# Fitting a nanobody to a Pvc16 domain

An arginine stood out from a helix of our target, a bacterial Pvc16 N-terminal domain-containing protein. It offered a partner both a long stem to lean on and a charged tip for hydrogen bonding.

Here is the target: MPRHQVIRDVSQTLLGVLRAEMSSQKSKAKAHLAAPTAEFLRKNAPCLVLYLYDIRPSIDVRTNENWHLEEEVTDEKGETHVVRYARPLEMGLHYLLTAAADDLADEHEILALGMKAFLDHPKLHGEELSGDSFFKHDALSVQHDTAFTLETAAAVFSGLGQAARVAIGYRTDARLFSGRELGRSKRVRERHIDVFDQLRPPPGSVSARELGVEAKPPKIVSPPRK

And here is the starting nanobody: QVQLQESGGGLVQPGGSLRLSCAASGFISNLDVMSWVRQAPGEGREWVSGILSAFGLIDYADSVKGRFTIARDNVKNTLYLLMDSLKSDDTAVYYCAKSPYFGDDNFEETVDSWGQGTQVTVSS

Here is the predicted structure of the unmutated complex.
């Protein structure tokens, strides 16, 4: 299970939302996951740019500090073990969204498309999530980052050698799961995941490593006109 | 890398119907746009239809609206194009393509995987 990909998967999920909105609205601008340097913006305009500029520890007290990730692992001999891992790192992911175009009015319009995309998709789940680092019942909430100020934007752009430009901040939370084992037991007569409190987020429900590859019932998307 | 393989092409009379399939080897995200693109003899490539499963978005080129239907089977990892009311103008090699975008200017530059194509011939 590529747990180290969670930050990439969050970023790709957010990028996918932006791209879907731009495609839906027939925009000529392209969305990018990139640092909005002067060179990048000039080369890629008209564009919408999503940039992860900071990662901070999450202080959401609703995250239960007493829960653990457990994973069933089958060894070479076919024996199943339950492995308990150390607590995940809870992270706040802080993104900047900005746009570039030759015409300033177009630039504002492109930025508004990006803002609308997140306004219309404040919570993402299931098939909307990118990659295999998410559990089956995970949801990703995208919020305006109230800590994002004009000073924050200016500092980020200055660090990139780019003159300040209009930007808006977004925040989402993610967990980085540890590969450090705390304990291991042989499960010979029980075929269940440890029961967890109903008031706490479940540790990987069936198996963390299988959420991205779980087979789904056959489904054919019906055409809009038929 | 994802490999795409089309099938189901052939010879059909005008007004007839045909179903194309594109089998994918490897993972295709529901955030990828899966598209059909066609190339008539001596012509450039024309985007025909695309589907973005994550948000239930489907789009068609005006030339095929109401006649063609795109569908995706996530379990079989297969993309379909159901073609009805075929015209001689629909004669082309049909390609399956994976891209982050629906067809627009520069669509071909955004494609990260192409199939090899399947021939569709509409002839009396």
């Amino acid at each position: 299970m590529p747990r180290h990909q969670v930050i990439r998967d969050v970023s790709q999920t957010l990028l996918g939302v932006l791209r879907a909105e731009m495609s839906s609205q027939k925009s000529k601008a392209k969305a990018h996951l990139a640092a909005p340097t002067a060179e990048f913006l000039r080369k890629n305009a008209p564009c919408l740019v999503l940039y992860l500029y900071d990662i901070r520890p999450s202080i959401d007290v609703r995250t239960n500090e007493n829960w653990h990730l457990e994973e069933e692992v089958t060894d070479e001999k076919g024996e199943t073990h339950v492995v308990r891992y150390a607590r995940p790192l809870e992270m706040g992911l802080h993104y900047l969204l900005t746009a570039a175009a030759d015409d300033l009015a177009d630039e504002h319009e492109i930025l508004a498309l990006g803002m609308k995309a997140f306004l219309d998709h404040p919570k993402l789940h299931g098939e909307e999530l990118s990659g295999d680092s998410f559990f089956k019942h995970d949801a990703l909430s995208v919020q305006h980052d109230t800590a994002f100020t004009l000073e924050t934007a200016a500092a980020v752009f200055s660090g990139l050698g780019q003159a300040a430009r209009v930007a808006i901040g977004y925040r989402t939370d993610a967990r980085l799961f540890s590969g450090r084992e705390l304990g291991r037991s042989k499960r010979v007569r029980e075929r269940h995941i440890d029961v967890f409190d109903q008031l706490r987020p479940p540790p990987g429900s069936v198996s963390a490593r299988e959420l991205g590859v779980e087979a789904k019932p056959p489904k054919i998307v019906s055409p809009p006109r038929k | 890398q994802v490999q795409l393989q089309e099938s189901g092409g052939g010879l059909v009379q005008p007004g007839g119907s045909l179903r194309l399939s594109c089998a994918a080897s490897g993972f295709i995200s529901n955030l990828d746009v899966m598209s059909w693109v066609r190339q008539a003899p001596g012509e450039g490539r024309e985007w025909v239809s695309g589907i973005l499963s994550a948000f239930g978005l489907i789009d068609y080129a005006d030339s095929v609206k109401g006649r063609f239907t795109i569908a995706r089977d996530n379990v079989k990892n297969t993309l379909y194009l159901l073609m009805d009311s075929l015209k001689s103008d629909d004669t082309a090699v049909y390609y399956c393509a994976k891209s982050p975008y629906f067809g627009d200017d520069n669509f071909e530059e955004t494609v990260d995987s192409w199939g090899q194509g399947t021939q569709v011939t509409v002839s009396s």

All structures and outcomes were computed, with each change judged from a predicted interface and nothing measured. Numbering runs sequentially along each chain and follows no antibody convention.

That arginine was R19, and the binder's CDR3 loop lay against it. CDR1 and CDR2 reached the same helix and the target's loop residues from H121 to S130. Each mutant was built on the best design so far, which I'll call the template.

## 1. F102I

We began in CDR3, where F102 rested against target S23. With the template as the baseline, F102I sharply lowered predicted affinity. No reliable pose emerged, so there were no new contacts to inspect. Perhaps a branched isoleucine could not cover the helix surface as a flat ring did. F102 stayed.

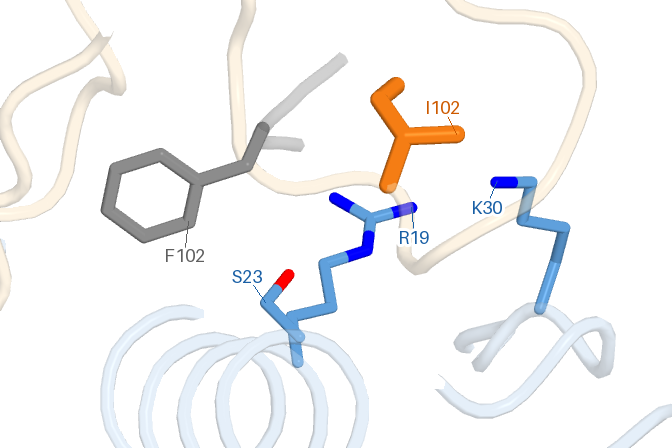
F102I is laid onto the earlier design's pose, with the old side chain gray, the new one orange, and target R19, S23 and K30 blue. These views use one predicted model apiece and draw its polar contacts as dashes; the text follows the consensus of the predictions, so the two can differ.

## 2. Y101D

Next door, Y101 lay against target R19 and K30, hydrogen bonding to R19 and the backbone of A31. For the Y101D mutant, predicted affinity fell far below the template's. The binder could not be placed with confidence. An acid might seem a natural partner for arginine and lysine, but aspartate probably lacked tyrosine's reach and packing surface.

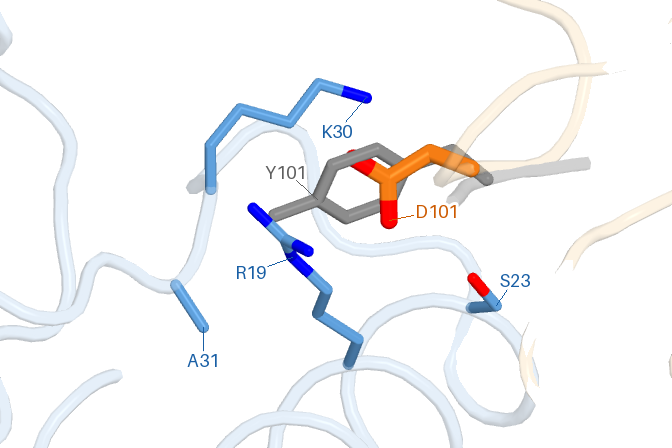
Y101D is shown with target R19, S23, K30 and A31.

## 3. F55L

In CDR2, F55 spanned target V17 and A20 on the helix and H121 and E128 in the loop. We evaluated F55L, and this binder was predicted to bind far more weakly than the template. Its pose was uncertain. Leucine is hydrophobic too, so the likely loss was the size and shape needed to bridge helix and loop.

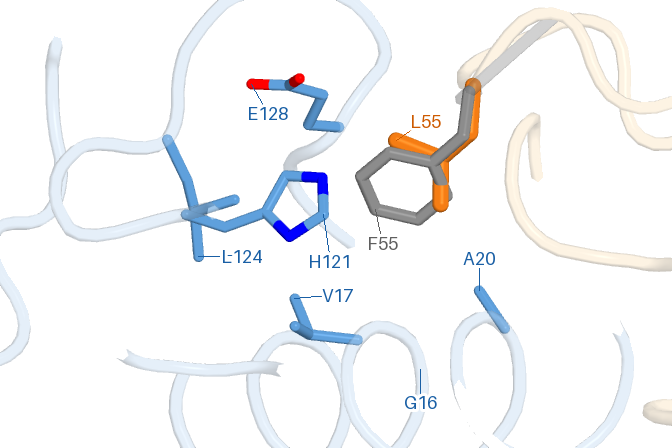
F55L is laid onto the earlier design's pose, among target V17, A20, H121 and E128.

## 4. S53P

S53, also in CDR2, only grazed target E127. One would have expected the S53P mutant to bind about as tightly as the template. The pose shifted, but proline made the same glancing contact. This position apparently tolerated a stiffer backbone without profiting from it, and serine stayed.

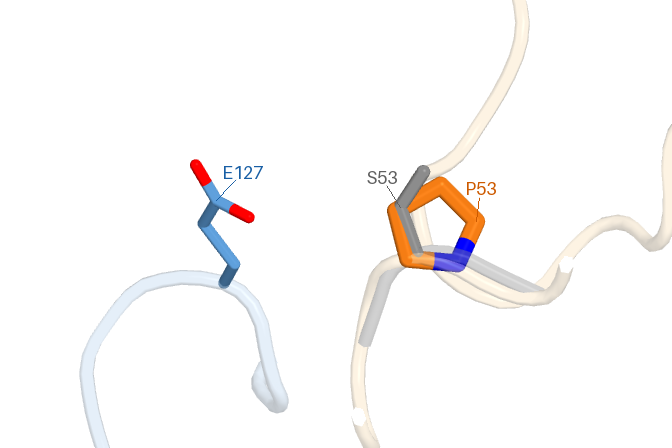
S53P appears beside target E127.

## 5. L31T

Over in CDR1, L31 touched target G16 and S130. Against the template, L31T kept predicted affinity near baseline. Threonine held on to G16 but lost S130. As the pose adjusted, binder N30 gained a hydrogen bond to the backbone of target E127, while binder F55 and L57 met target G16 and A20, respectively. Those gains may have offset the smaller side chain. The replacement was not kept.

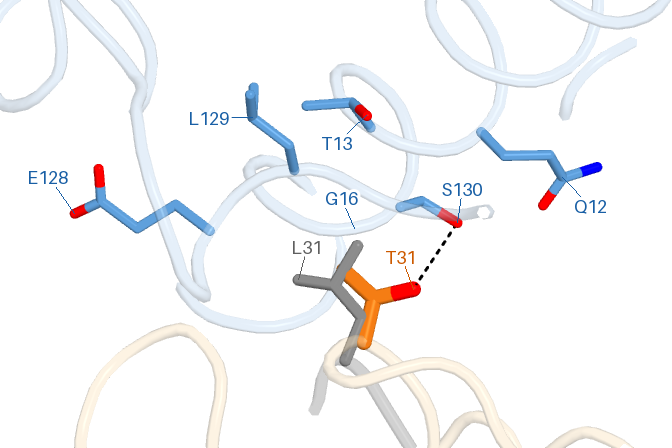
L31T is shown with target residues including T13, G16 and S130.

## 6. D105E

Back in CDR3, D105 just brushed target K28. For the D105E mutant, computed affinity stayed roughly level with the template's. Yet in a shifted pose, the longer glutamate formed a salt bridge with K28. Charged groups give up favorable contact with water when they pair, which may explain why the bridge brought no clear benefit. D105 remained.

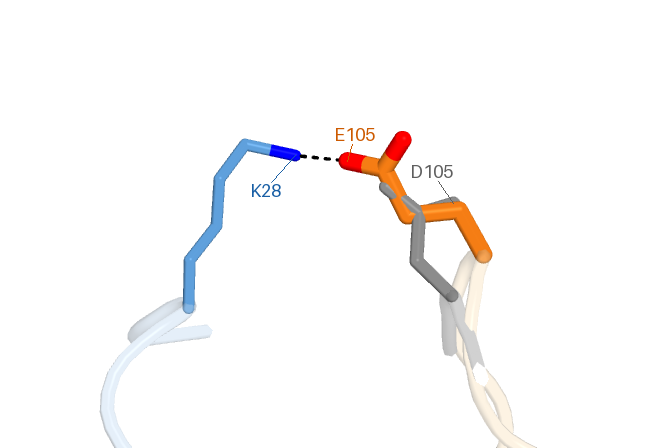
D105E appears beside target K28.

## 7. L31S

We returned to L31, still against target G16 and S130, and evaluated L31S. This binder was predicted to bind more weakly than the template, and it yielded no trustworthy pose. Remember that threonine had been tolerated. Serine lacks its methyl group and may have left too little surface against the helix.

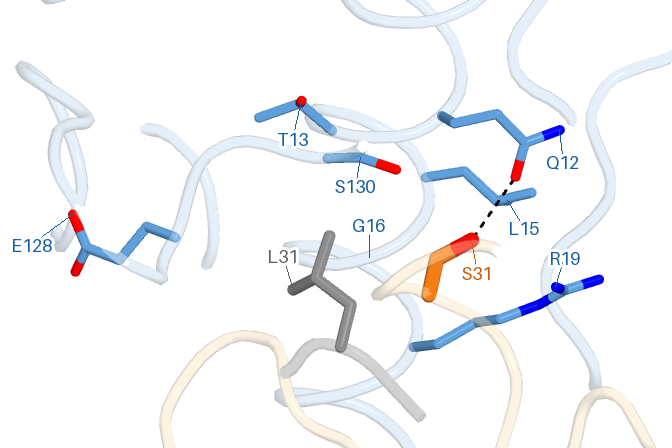
L31S is shown with target residues including T13, G16, R19 and S130.

## 8. L52I

L52 in CDR2 sat against target A20. One would have expected the L52I mutant to bind more tightly than the template, and it became the new template. Isoleucine still touched A20, but the pose moved, and the backbone of binder F102 gained a hydrogen bond to target S23. Moving the side chain's branch closer to the backbone plausibly let the binder settle better along the helix.

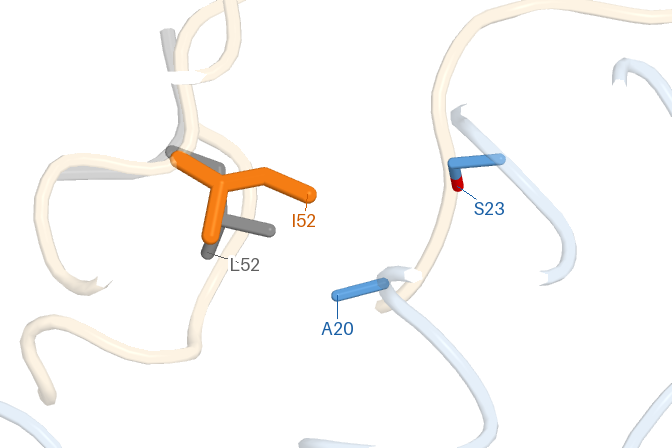
L52I appears with target A20 and S23.

## 9. Y101F

Y101F removed only the hydroxyl from the tyrosine that contacted target R19, K30 and the backbone of A31. With the template as the baseline, this replacement greatly lowered predicted affinity. No dependable pose was found. Phenylalanine kept the ring, so the hydroxyl's hydrogen bonding was the likely loss. Together with Y101D, this suggested a need for a polar group held at tyrosine's full reach.

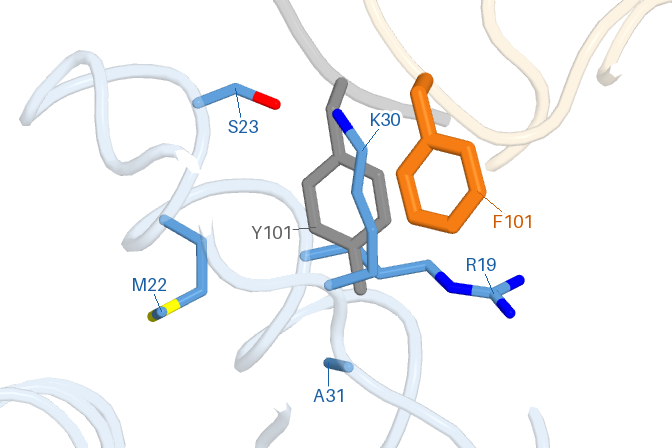
Y101F is shown with target R19, M22, S23, K30 and A31.

## 10. L31V

In the current template, L31 lay against target T13 and G16. For the L31V mutant, modelled affinity fell steeply. Valine reached only G16, the pose shifted, and binder F55 lost its contact with target L124.

Shortening alone could not explain this, since threonine is about valine's size and had been tolerated. Threonine's hydroxyl may have mattered, or the template carrying I52 may have depended more on leucine's reach. These mutants did not separate the two ideas.

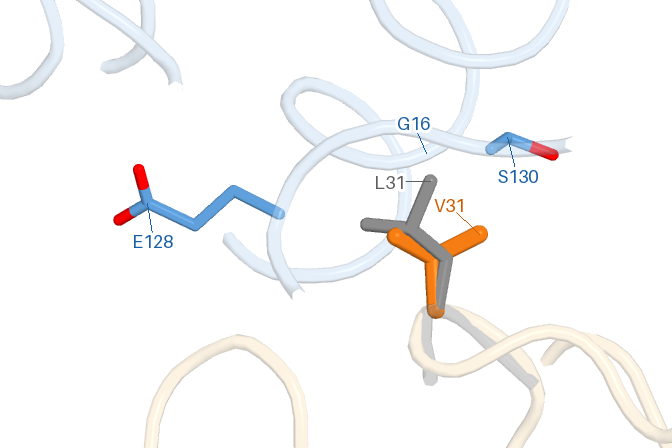
L31V is shown near target G16, E128 and S130, with the old binder laid onto the new pose.

## 11. F27N

F27 in CDR1 made only a faint contact with target G131. We evaluated F27N. This binder was predicted to bind more strongly than the template, and the replacement was carried forward. The pose shifted, and asparagine had no consistent target partner, so the contacts did not explain the gain. Possibly a small polar residue let CDR1 sit more comfortably at the rim.

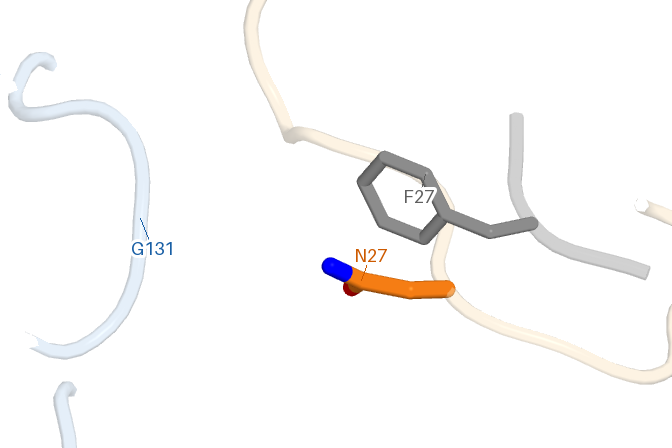
F27N appears near target G131.

## 12. T110D

T110 in CDR3 had no lasting contact with the target. One would have expected the T110D mutant to bind more tightly than the template, and it took over that role. The new aspartate formed a salt bridge with target K30, while binder D104 lost its own bridge to that lysine. So the lysine changed partners, and I would infer that position 110 offered a more favorable arrangement.

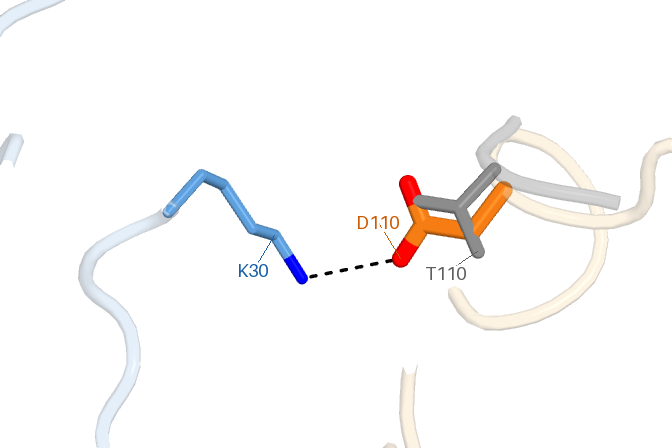
T110D is shown beside target K30.

## 13. A54F

Little A54 in CDR2 nestled against target E128. Relative to the template, A54F lowered computed affinity by a wide margin.

The ring touched both H121 and E128 of the target, and the pose changed. Binder N27 gained a hydrogen bond to target D132, but binder N30 lost its bond to the backbone of target E127. Binder L31 traded target T13 for V17, and binder F55 traded target V17 for E21. The added bulk seemed to have pushed its neighbors out of better positions, and alanine stayed.

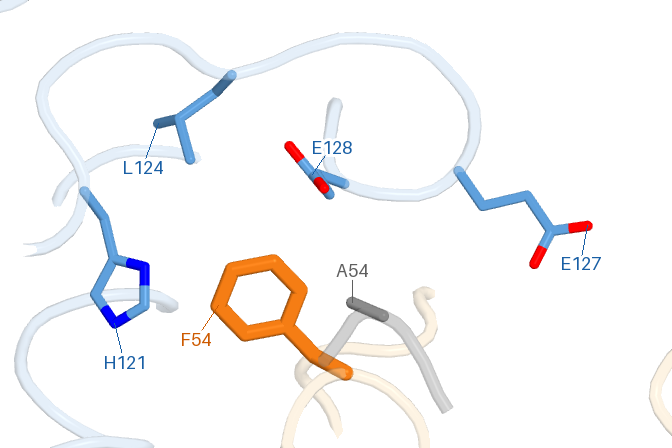
A54F appears among target H121, L124, E127 and E128.

## 14. D110Y

What about D110, now paired with target K30? For the D110Y mutant, predicted affinity stayed about level with the template's. Tyrosine lay against the lysine, and binder D104 recovered its salt bridge there. Ring packing plus the restored bridge apparently matched what aspartate had provided, so a charge at 110 was not essential. The template kept D110.

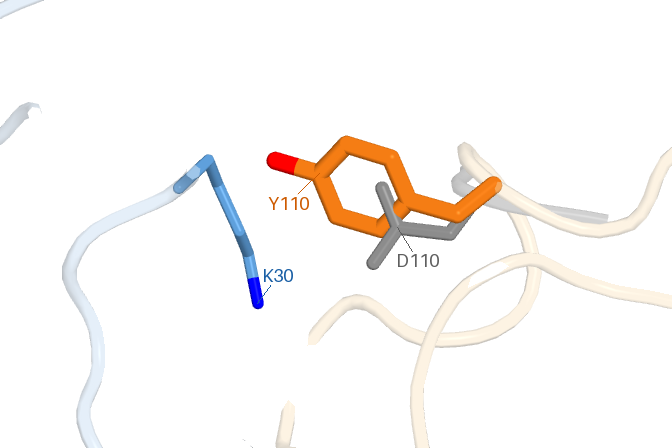
D110Y is shown beside target K30.

## 15. I52L

I52 rested on target A20, and I52L put the original leucine back. This binder was predicted to bind more weakly than the template. Leucine still touched A20, but binder L31 lost target T13, and the binder's framework residue N74 lost a hydrogen bond to target E127. Binder D104 regained its bridge to target K30, evidently without making up the difference. As before, branching at 52 seemed to influence how the whole binder sat.

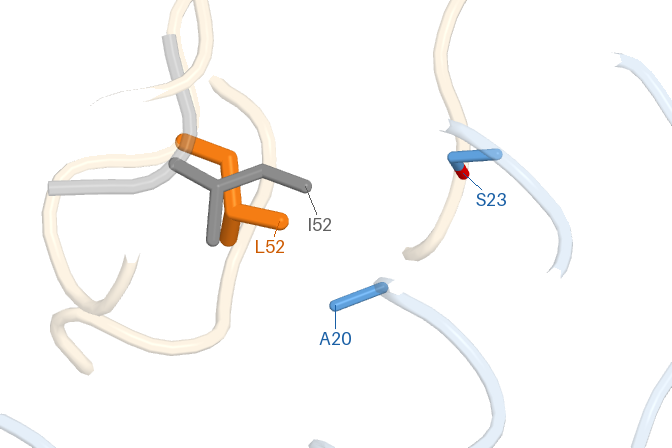
I52L appears with target A20 and S23.

## What this target wanted from a binder

The best design carried F27N, L52I and T110D. Its interface was modelled with confidence, and its predicted affinity was far above the start's.

Here is its sequence: QVQLQESGGGLVQPGGSLRLSCAASGNISNLDVMSWVRQAPGEGREWVSGIISAFGLIDYADSVKGRFTIARDNVKNTLYLLMDSLKSDDTAVYYCAKSPYFGDDNFEEDVDSWGQGTQVTVSS

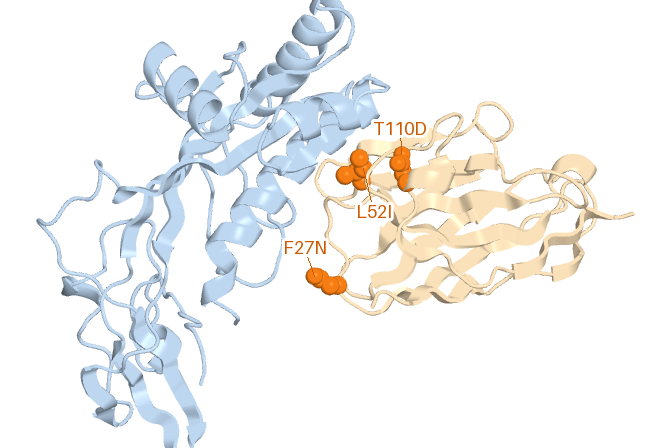
The whole final complex is shown with the target pale blue, the binder pale orange, and side chains that differ from the start as orange spheres.

So what should you take away? The predictions favored an interface carried by aromatic side chains: phenylalanine at binder position 55 between the target's helix and loop, tyrosine with its hydroxyl at 101 beside target R19 and A31, and phenylalanine at 102 against target S23.

Around these, they favored isoleucine at 52 over target A20, a small alanine at 54, and leucine at 31 against target T13 and G16, although threonine passed there on the starting design. Asparagine did better than phenylalanine at 27. Target K30 was served about equally by aspartate at 110 or by tyrosine there with binder D104 supplying the charge. Binder D59 paired with target K26, and binder N30 and N74 bonded to target E127, but those positions were never varied.

The predictions argued against trimming the central aromatics, putting serine or valine at 31, or crowding position 54 with a ring. They also gave no automatic reward for a new contact, so judge each replacement by what happens across the whole interface.